# Fitting a nanobody to the helices of a YlxM family protein

The chosen site on this YlxM family DNA-binding protein from Pumilibacter mixes hydrophobic helix surfaces with charged side chains. A binder must cover the nonpolar patches closely without stranding polar groups away from water. All structures and binding effects here are computed, so however plausible they look, they remain unmeasured.

Target sequence: MKDYTYLALMDIYGDALTEKQRDMLADYYERDYSLSEIADNFGVSRQAVHSAVKQSEESLSEFESKFKIRFFVSEIAKRLQDIKRDCNGCADAAKKVAELEEFIRSVYGTVR

Starting nanobody: QVQLVESGGGSVQAGGSLRLSCAASGNTLSILLMGWFRQGPGKEREGVASILRIGGPTYYTDSVKGRFTISQDNAKNTIYLQMNSLKPEDTAMYFCAGLVLSLGEGLTLTLSWYWGRGTQVTVSS

A model of the two together, with the target as the first chain:
Amino acid sequence: MKDYTYLALMDIYGDALTEKQRDMLADYYERDYSLSEIADNFGVSRQAVHSAVKQSEESLSEFESKFKIRFFVSEIAKRLQDIKRDCNGCADAAKKVAELEEFIRSVYGTVR
Amino acid sequence: QVQLVESGGGSVQAGGSLRLSCAASGNTLSILLMGWFRQGPGKEREGVASILRIGGPTYYTDSVKGRFTISQDNAKNTIYLQMNSLKPEDTAMYFCAGLVLSLGEGLTLTLSWYWGRGTQVTVSS
């Protein structure tokens, strides 16, 4: 059974993997291909695919174990959603959220 | 926006050492993680070493453990890669990268990697 929690780690750390690793994990988790289908796709044995997927999963897990960026961002996102929900319909809070959004946009820059 | 500028590349004999630097500028407080990646001739880009900006936990790919050391000077917004016991297989374009947290519309958080232009490291036999 596939552990789809790795999708979240791929979203965060995927660019830290090689393109081949990322493509293989995308086949496995995003496209939900079997090991045999991926093996055909990459021109390698099924065992080689299994080993490569496992190694990539271990790398993603080690990144999160050391850096905890998924956990940190998830916790911030939850708190932001709670603030938005608790302040829904409050004109003063809605104004402050809009001001924060504009400040953040001005700091990070946008094309718009 | 964040700009990343690498320096310190060059040519060296096998067994030698080099030290790479990457200076970050712009909105550097939004950078959570910085690291070094490399792409050798005819090969895909691969991660080499990474460091969390706060606290300093590090990660190394297996092929460089014990030989390469990543470090940072947060006062200068700079990371370093000390490369010792260099091998011809380490020949590559080395890229600095940073994982940046951005806040978009509706207080939506986004993580994106930003990349430097790279610095060439060549290790001769």

Numbering is sequential along each chain, without an antibody numbering scheme. Each step modifies the nanobody and is compared with the best design so far.

## 1. L33F + L109I + L111M

This variant is predicted to bind more weakly and is set aside. F33 and M111 keep their predecessors' partners, while I109 in CDR3 trades target L80 for V73. Binder S50 also loses target F67. Every replacement is hydrophobic, which suggests a problem of shape.

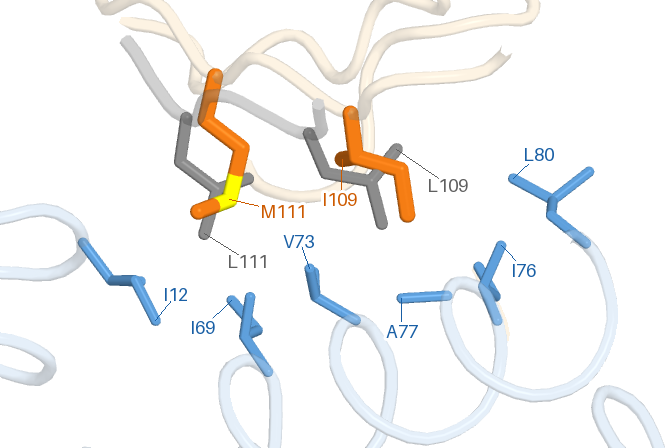
L109I and L111M near target I12, V73, I76 and L80, with the old binder overlaid on the new pose; old side chains are gray, new ones orange and target residues blue. In every panel, a dashed line is a polar contact in that particular model; the discussion ignores those that don't recur across predictions.

## 2. S50M + E105G

The pair is expected to enhance affinity and is carried forward. In CDR2, serine 50 reached only target F67, whereas methionine also reaches A16 and F63. Its long nonpolar chain plausibly fills space between them. Position 105 makes no steady contact either way, though its change may contribute.

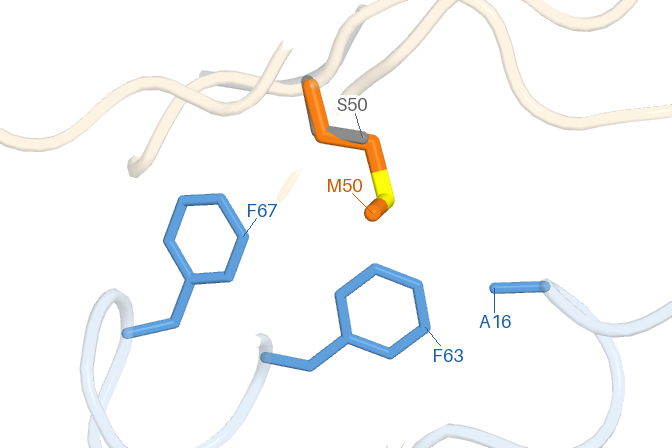
S50M among target A16, F63 and F67, with the old binder overlaid on the new pose.

## 3. L32I + I51L + R53E + L109V

These changes are expected to hurt and are dropped. In CDR1, I32 keeps target I69 but loses F72 and Y108. The shorter V109 exchanges target I76, A77 and L80 for V73 alone. Reduced hydrophobic coverage is a likely cause; positions 51 and 53 had little contact to lose.

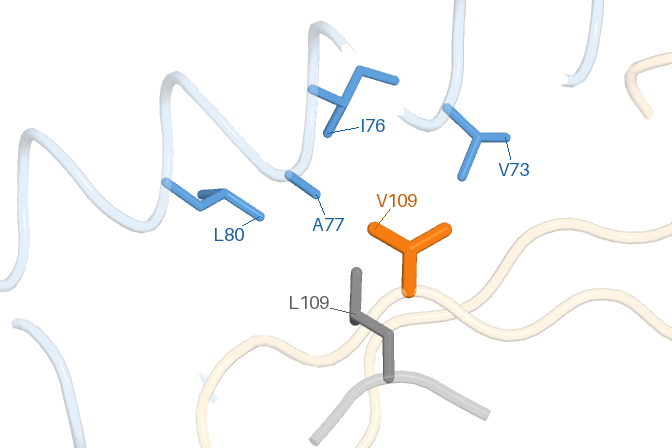
L109V beside target V73, I76, A77 and L80.

## 4. L29D + L33F + L107S

The variant comes out behind in the prediction and is discarded. CDR3's L107 lay against target K84, which serine only grazes. F33 adds target I69, and D29 gives up a marginal contact with Y108. Losing leucine's nonpolar surface at 107 may outweigh the gain.

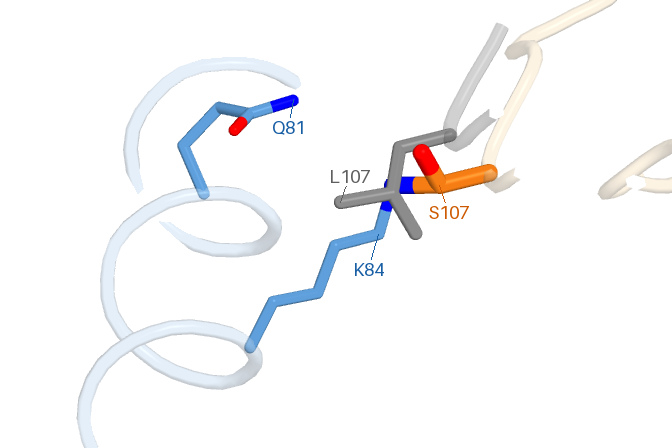
L107S near target Q81 and K84, with the old binder overlaid on the new pose.

## 5. L52F + L107K

This design is predicted to bind far worse and is not kept. F52 in CDR2 retains target F67 and adds I69, but K107 scarcely reaches target K84. Repulsion between the lysines or an awkward fit of the new ring could be responsible.

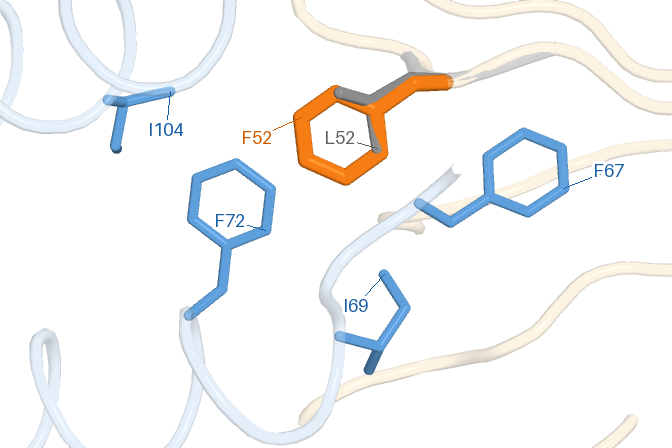
L52F near target F67, I69 and F72, with the old binder overlaid on the new pose.

## 6. L32D + T58N + L107I

Predicted binding is about the same, so the best design so far stands. D32 loses target I69 and F72, keeping Y108. Meanwhile, N58 forms a hydrogen bond through its backbone to target K66, and I107 moves from K84 to the hydrophobic L80 and V97. Gains and losses may cancel.

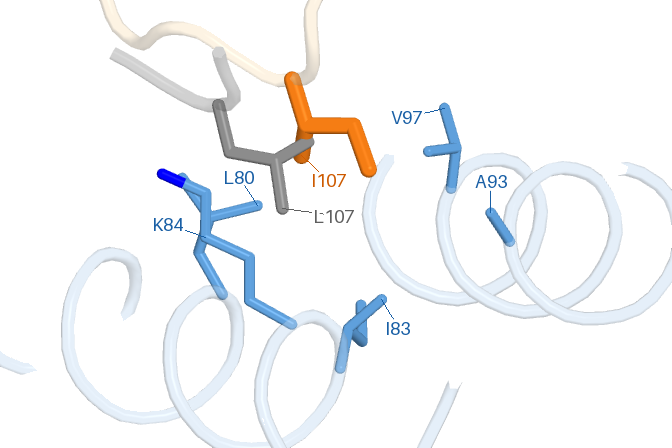
L107I near target L80, I83, K84 and V97.

## 7. L29Y + I54K + P57F + L107S

The combination is expected to reduce affinity and is left behind. In CDR2, K54 keeps target V107 and Y108 but loses V111, and F57 keeps F67 but loses K66. S107 again makes only glancing contact, as does Y29. Several small packing losses may add up.

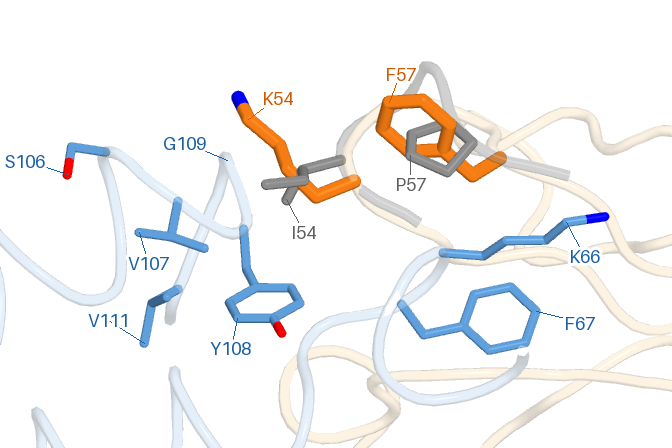
I54K and P57F near target K66, F67, V107, Y108 and V111.

## 8. L29S + L32I + I54L + G55F

The prediction is essentially unchanged, and the variant is not adopted. I32 retains only target I69, L54 retains only Y108, and S29 has no steady partner. The new ring of F55 covers target V107 and Y108, perhaps compensating.

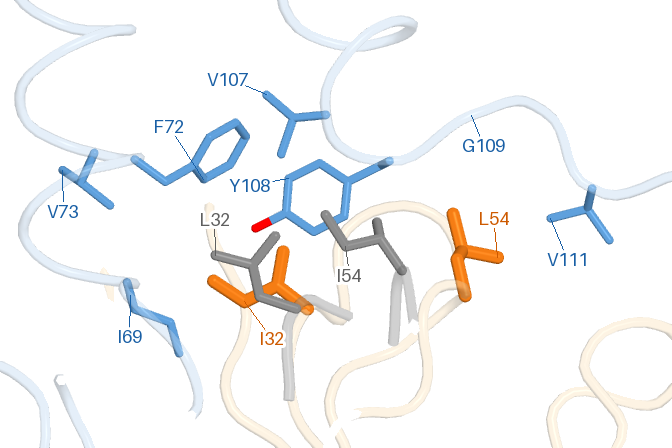
L32I and I54L near target I69, F72, V107 and Y108.

## 9. L29S + M50S + L52M + L101V

This set is predicted to bind worse and is dropped. Serine at 50 gives up target A16 and F63, and V101 in CDR3 loses V73. M52 adds target I69 and Y108, while S29 stays peripheral. The result fits a useful role for methionine 50 without isolating it.

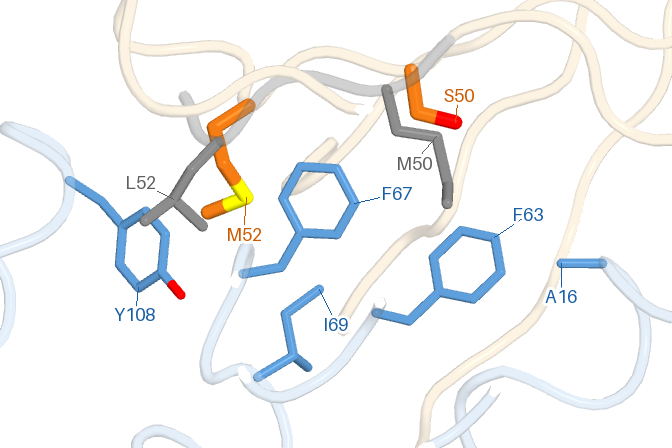
L52M and M50S near target A16, F63, F67, I69 and Y108.

## 10. I31N + L32Y + Y59G

These changes are expected to hurt greatly and are not retained. CDR2's Y59 lay across target E62, F63, K66 and F67; glycine only brushes the last two. Y32 loses target I69 and F72, N31 remains marginal, and the pose shifts. Removing the ring at 59 probably uncovers an important patch.

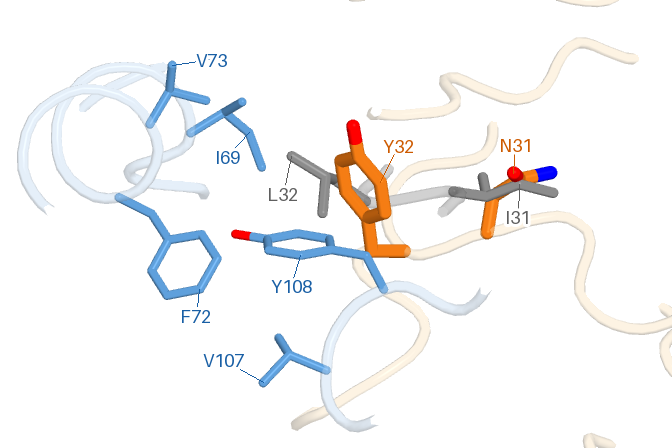
L32Y and I31N near target I69, F72 and Y108.

## 11. Y59H + L103I + G106D + S112P

The variant is predicted to bind more tightly and becomes the best design so far. H59 preserves tyrosine's target partners with a smaller ring, and I103 moves from target L80 to L100. D106 only grazes target K84, though their opposite charges may help. P112 has no steady contact but could stiffen CDR3. No single change can be credited.

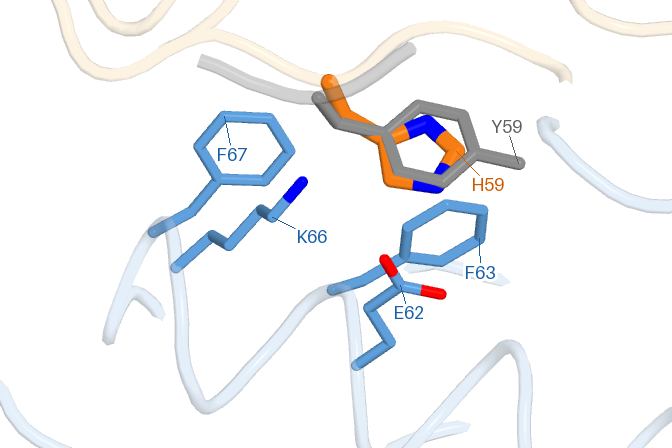
Y59H against target E62, F63, K66 and F67.

## 12. L32I + L33M + W113F

Weaker binding is predicted, and the changes are dropped. I32 and M33 keep the same target partners. F113 in CDR3 still rests on target D15, but lacks the indole NH that bonded to the backbone of target I12. That missing hydrogen bond is a plausible cost.

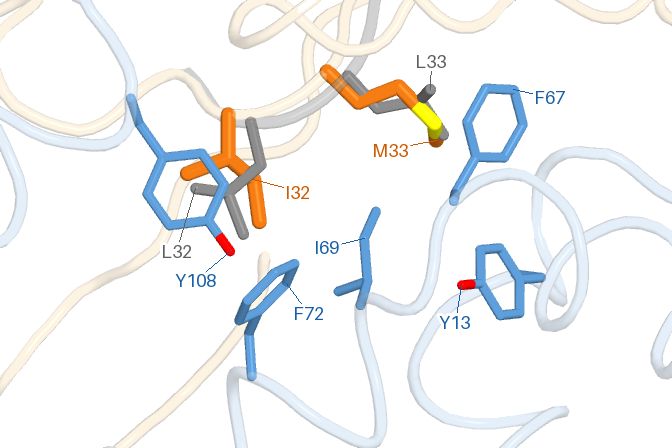
L33M and L32I near target F67, I69, F72 and Y108.

## 13. I31T + L33N + L107F + L111E

The design comes out far behind in the prediction and is discarded. Its placement is too uncertain to assign new contacts. Previously, L33 covered target F67 and I69, L107 reached L80, I83, K84 and V97, and L111 covered I12 and V73. Polar asparagine and charged glutamate would probably suit their nonpolar patches poorly.

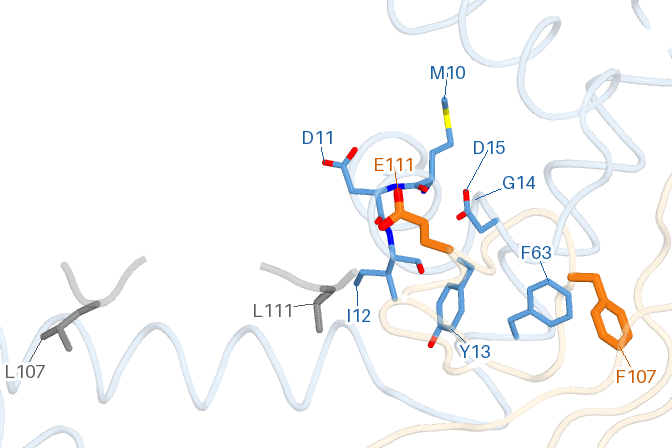
L111E and L107F with the variant laid onto the earlier design's pose, showing target D11, I12, Y13 and D15.

## 14. L32I + L33I + L99W

Affinity is expected to fall sharply, so the variant is set aside. I32 loses target I69, I33 keeps F67 and I69, and W99 in CDR3 adds I12 to its I69 contact. Tryptophan may crowd its neighbours, but the contacts do not explain so large a drop.

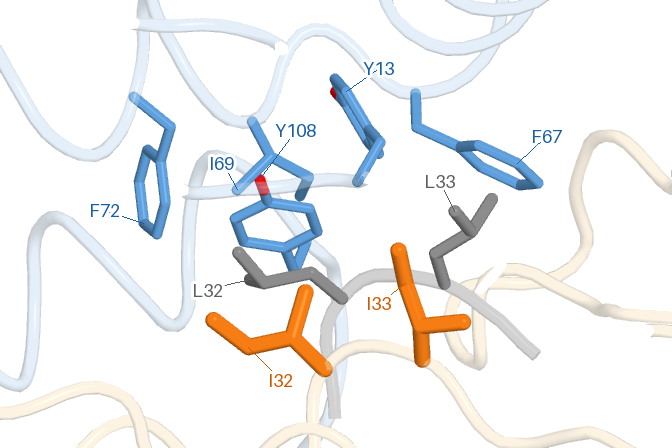
L32I and L33I near target F67, I69, F72 and Y108.

## 15. L29S + I54G + L111V

This design is predicted to bind better and is carried forward. V111 covers target I12 and V73 as leucine did, with less bulk. S29 loses target R105, and G54 gives up V107 and Y108, while binder L101 trades target I104 for I76. Smaller side chains may let the loops settle, although the contacts offer no clear explanation.

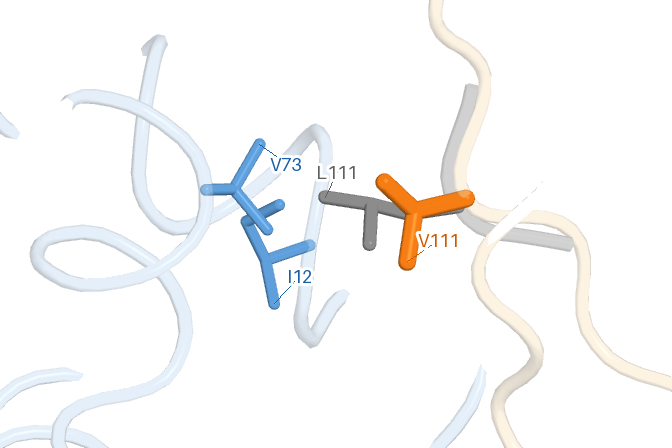
L111V against target I12 and V73.

## 16. L32P + R53V + L107I + V111S

The changes are expected to reduce affinity and are not kept. S111 loses target V73 and barely reaches I12, P32 loses F72, and I107 loses I83. V53 has no steady contact, and the pose shifts. Poorer hydrophobic coverage again seems a likely cause.

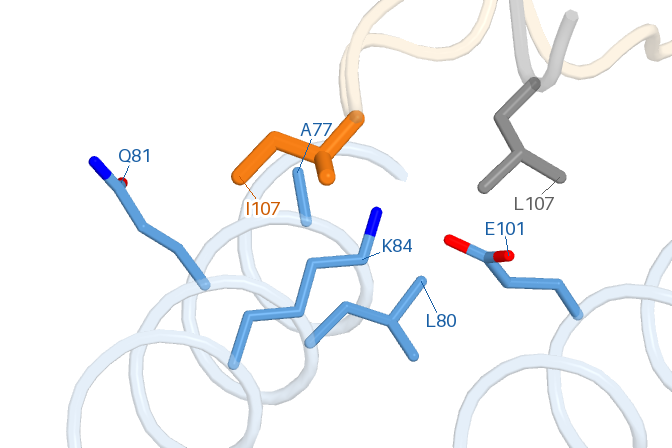
L107I near target L80, Q81 and K84, with the old binder overlaid on the new pose.

## What this target asks of a binder

The best design overall combines steps 2, 11 and 15. It is predicted to bind far more tightly than the starting nanobody, with a confidently modelled interface.

Final nanobody: QVQLVESGGGSVQAGGSLRLSCAASGNTSSILLMGWFRQGPGKEREGVAMILRGGGPTHYTDSVKGRFTISQDNAKNTIYLQMNSLKPEDTAMYFCAGLVLSIGGDLTLTVPWYWGRGTQVTVSS

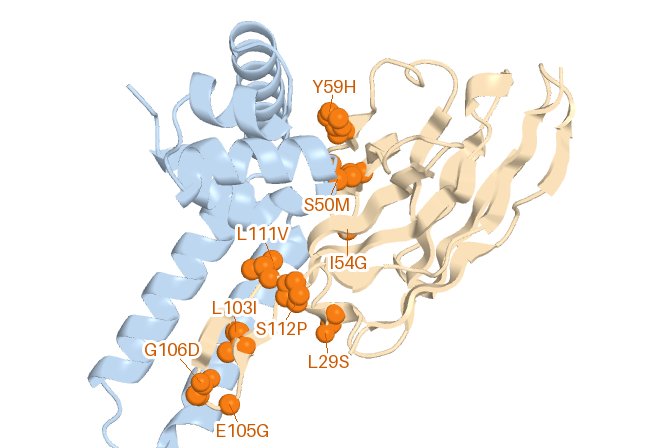
The final complex, with the target pale blue, the binder pale orange and side chains that differ from the start as orange spheres.

The predictions favor closely fitted nonpolar side chains, though grouped changes leave individual contributions uncertain. Around target F67 and I69, the binder uses leucines at 32, 33, 52 and 99. Methionine at 50 spans target A16, F63 and F67, and a ring at 59, histidine or tyrosine, lies over E62, F63, K66 and F67.

In CDR3, the favored residues are aliphatic at 101, 103, 107 and 109, along the target helix from V73 to K84. Position 111 suits a compact hydrophobe such as valine against target I12 and V73. W113 supplies a hydrogen bond to the target backbone, as does framework E44.

The predictions argue against polar residues at 107 or 111, glycine at 59 and losing the indole at 113. Extra bulk also deserves caution, since larger rings at 33, 52 and 99 added target contacts in designs still predicted to bind more weakly.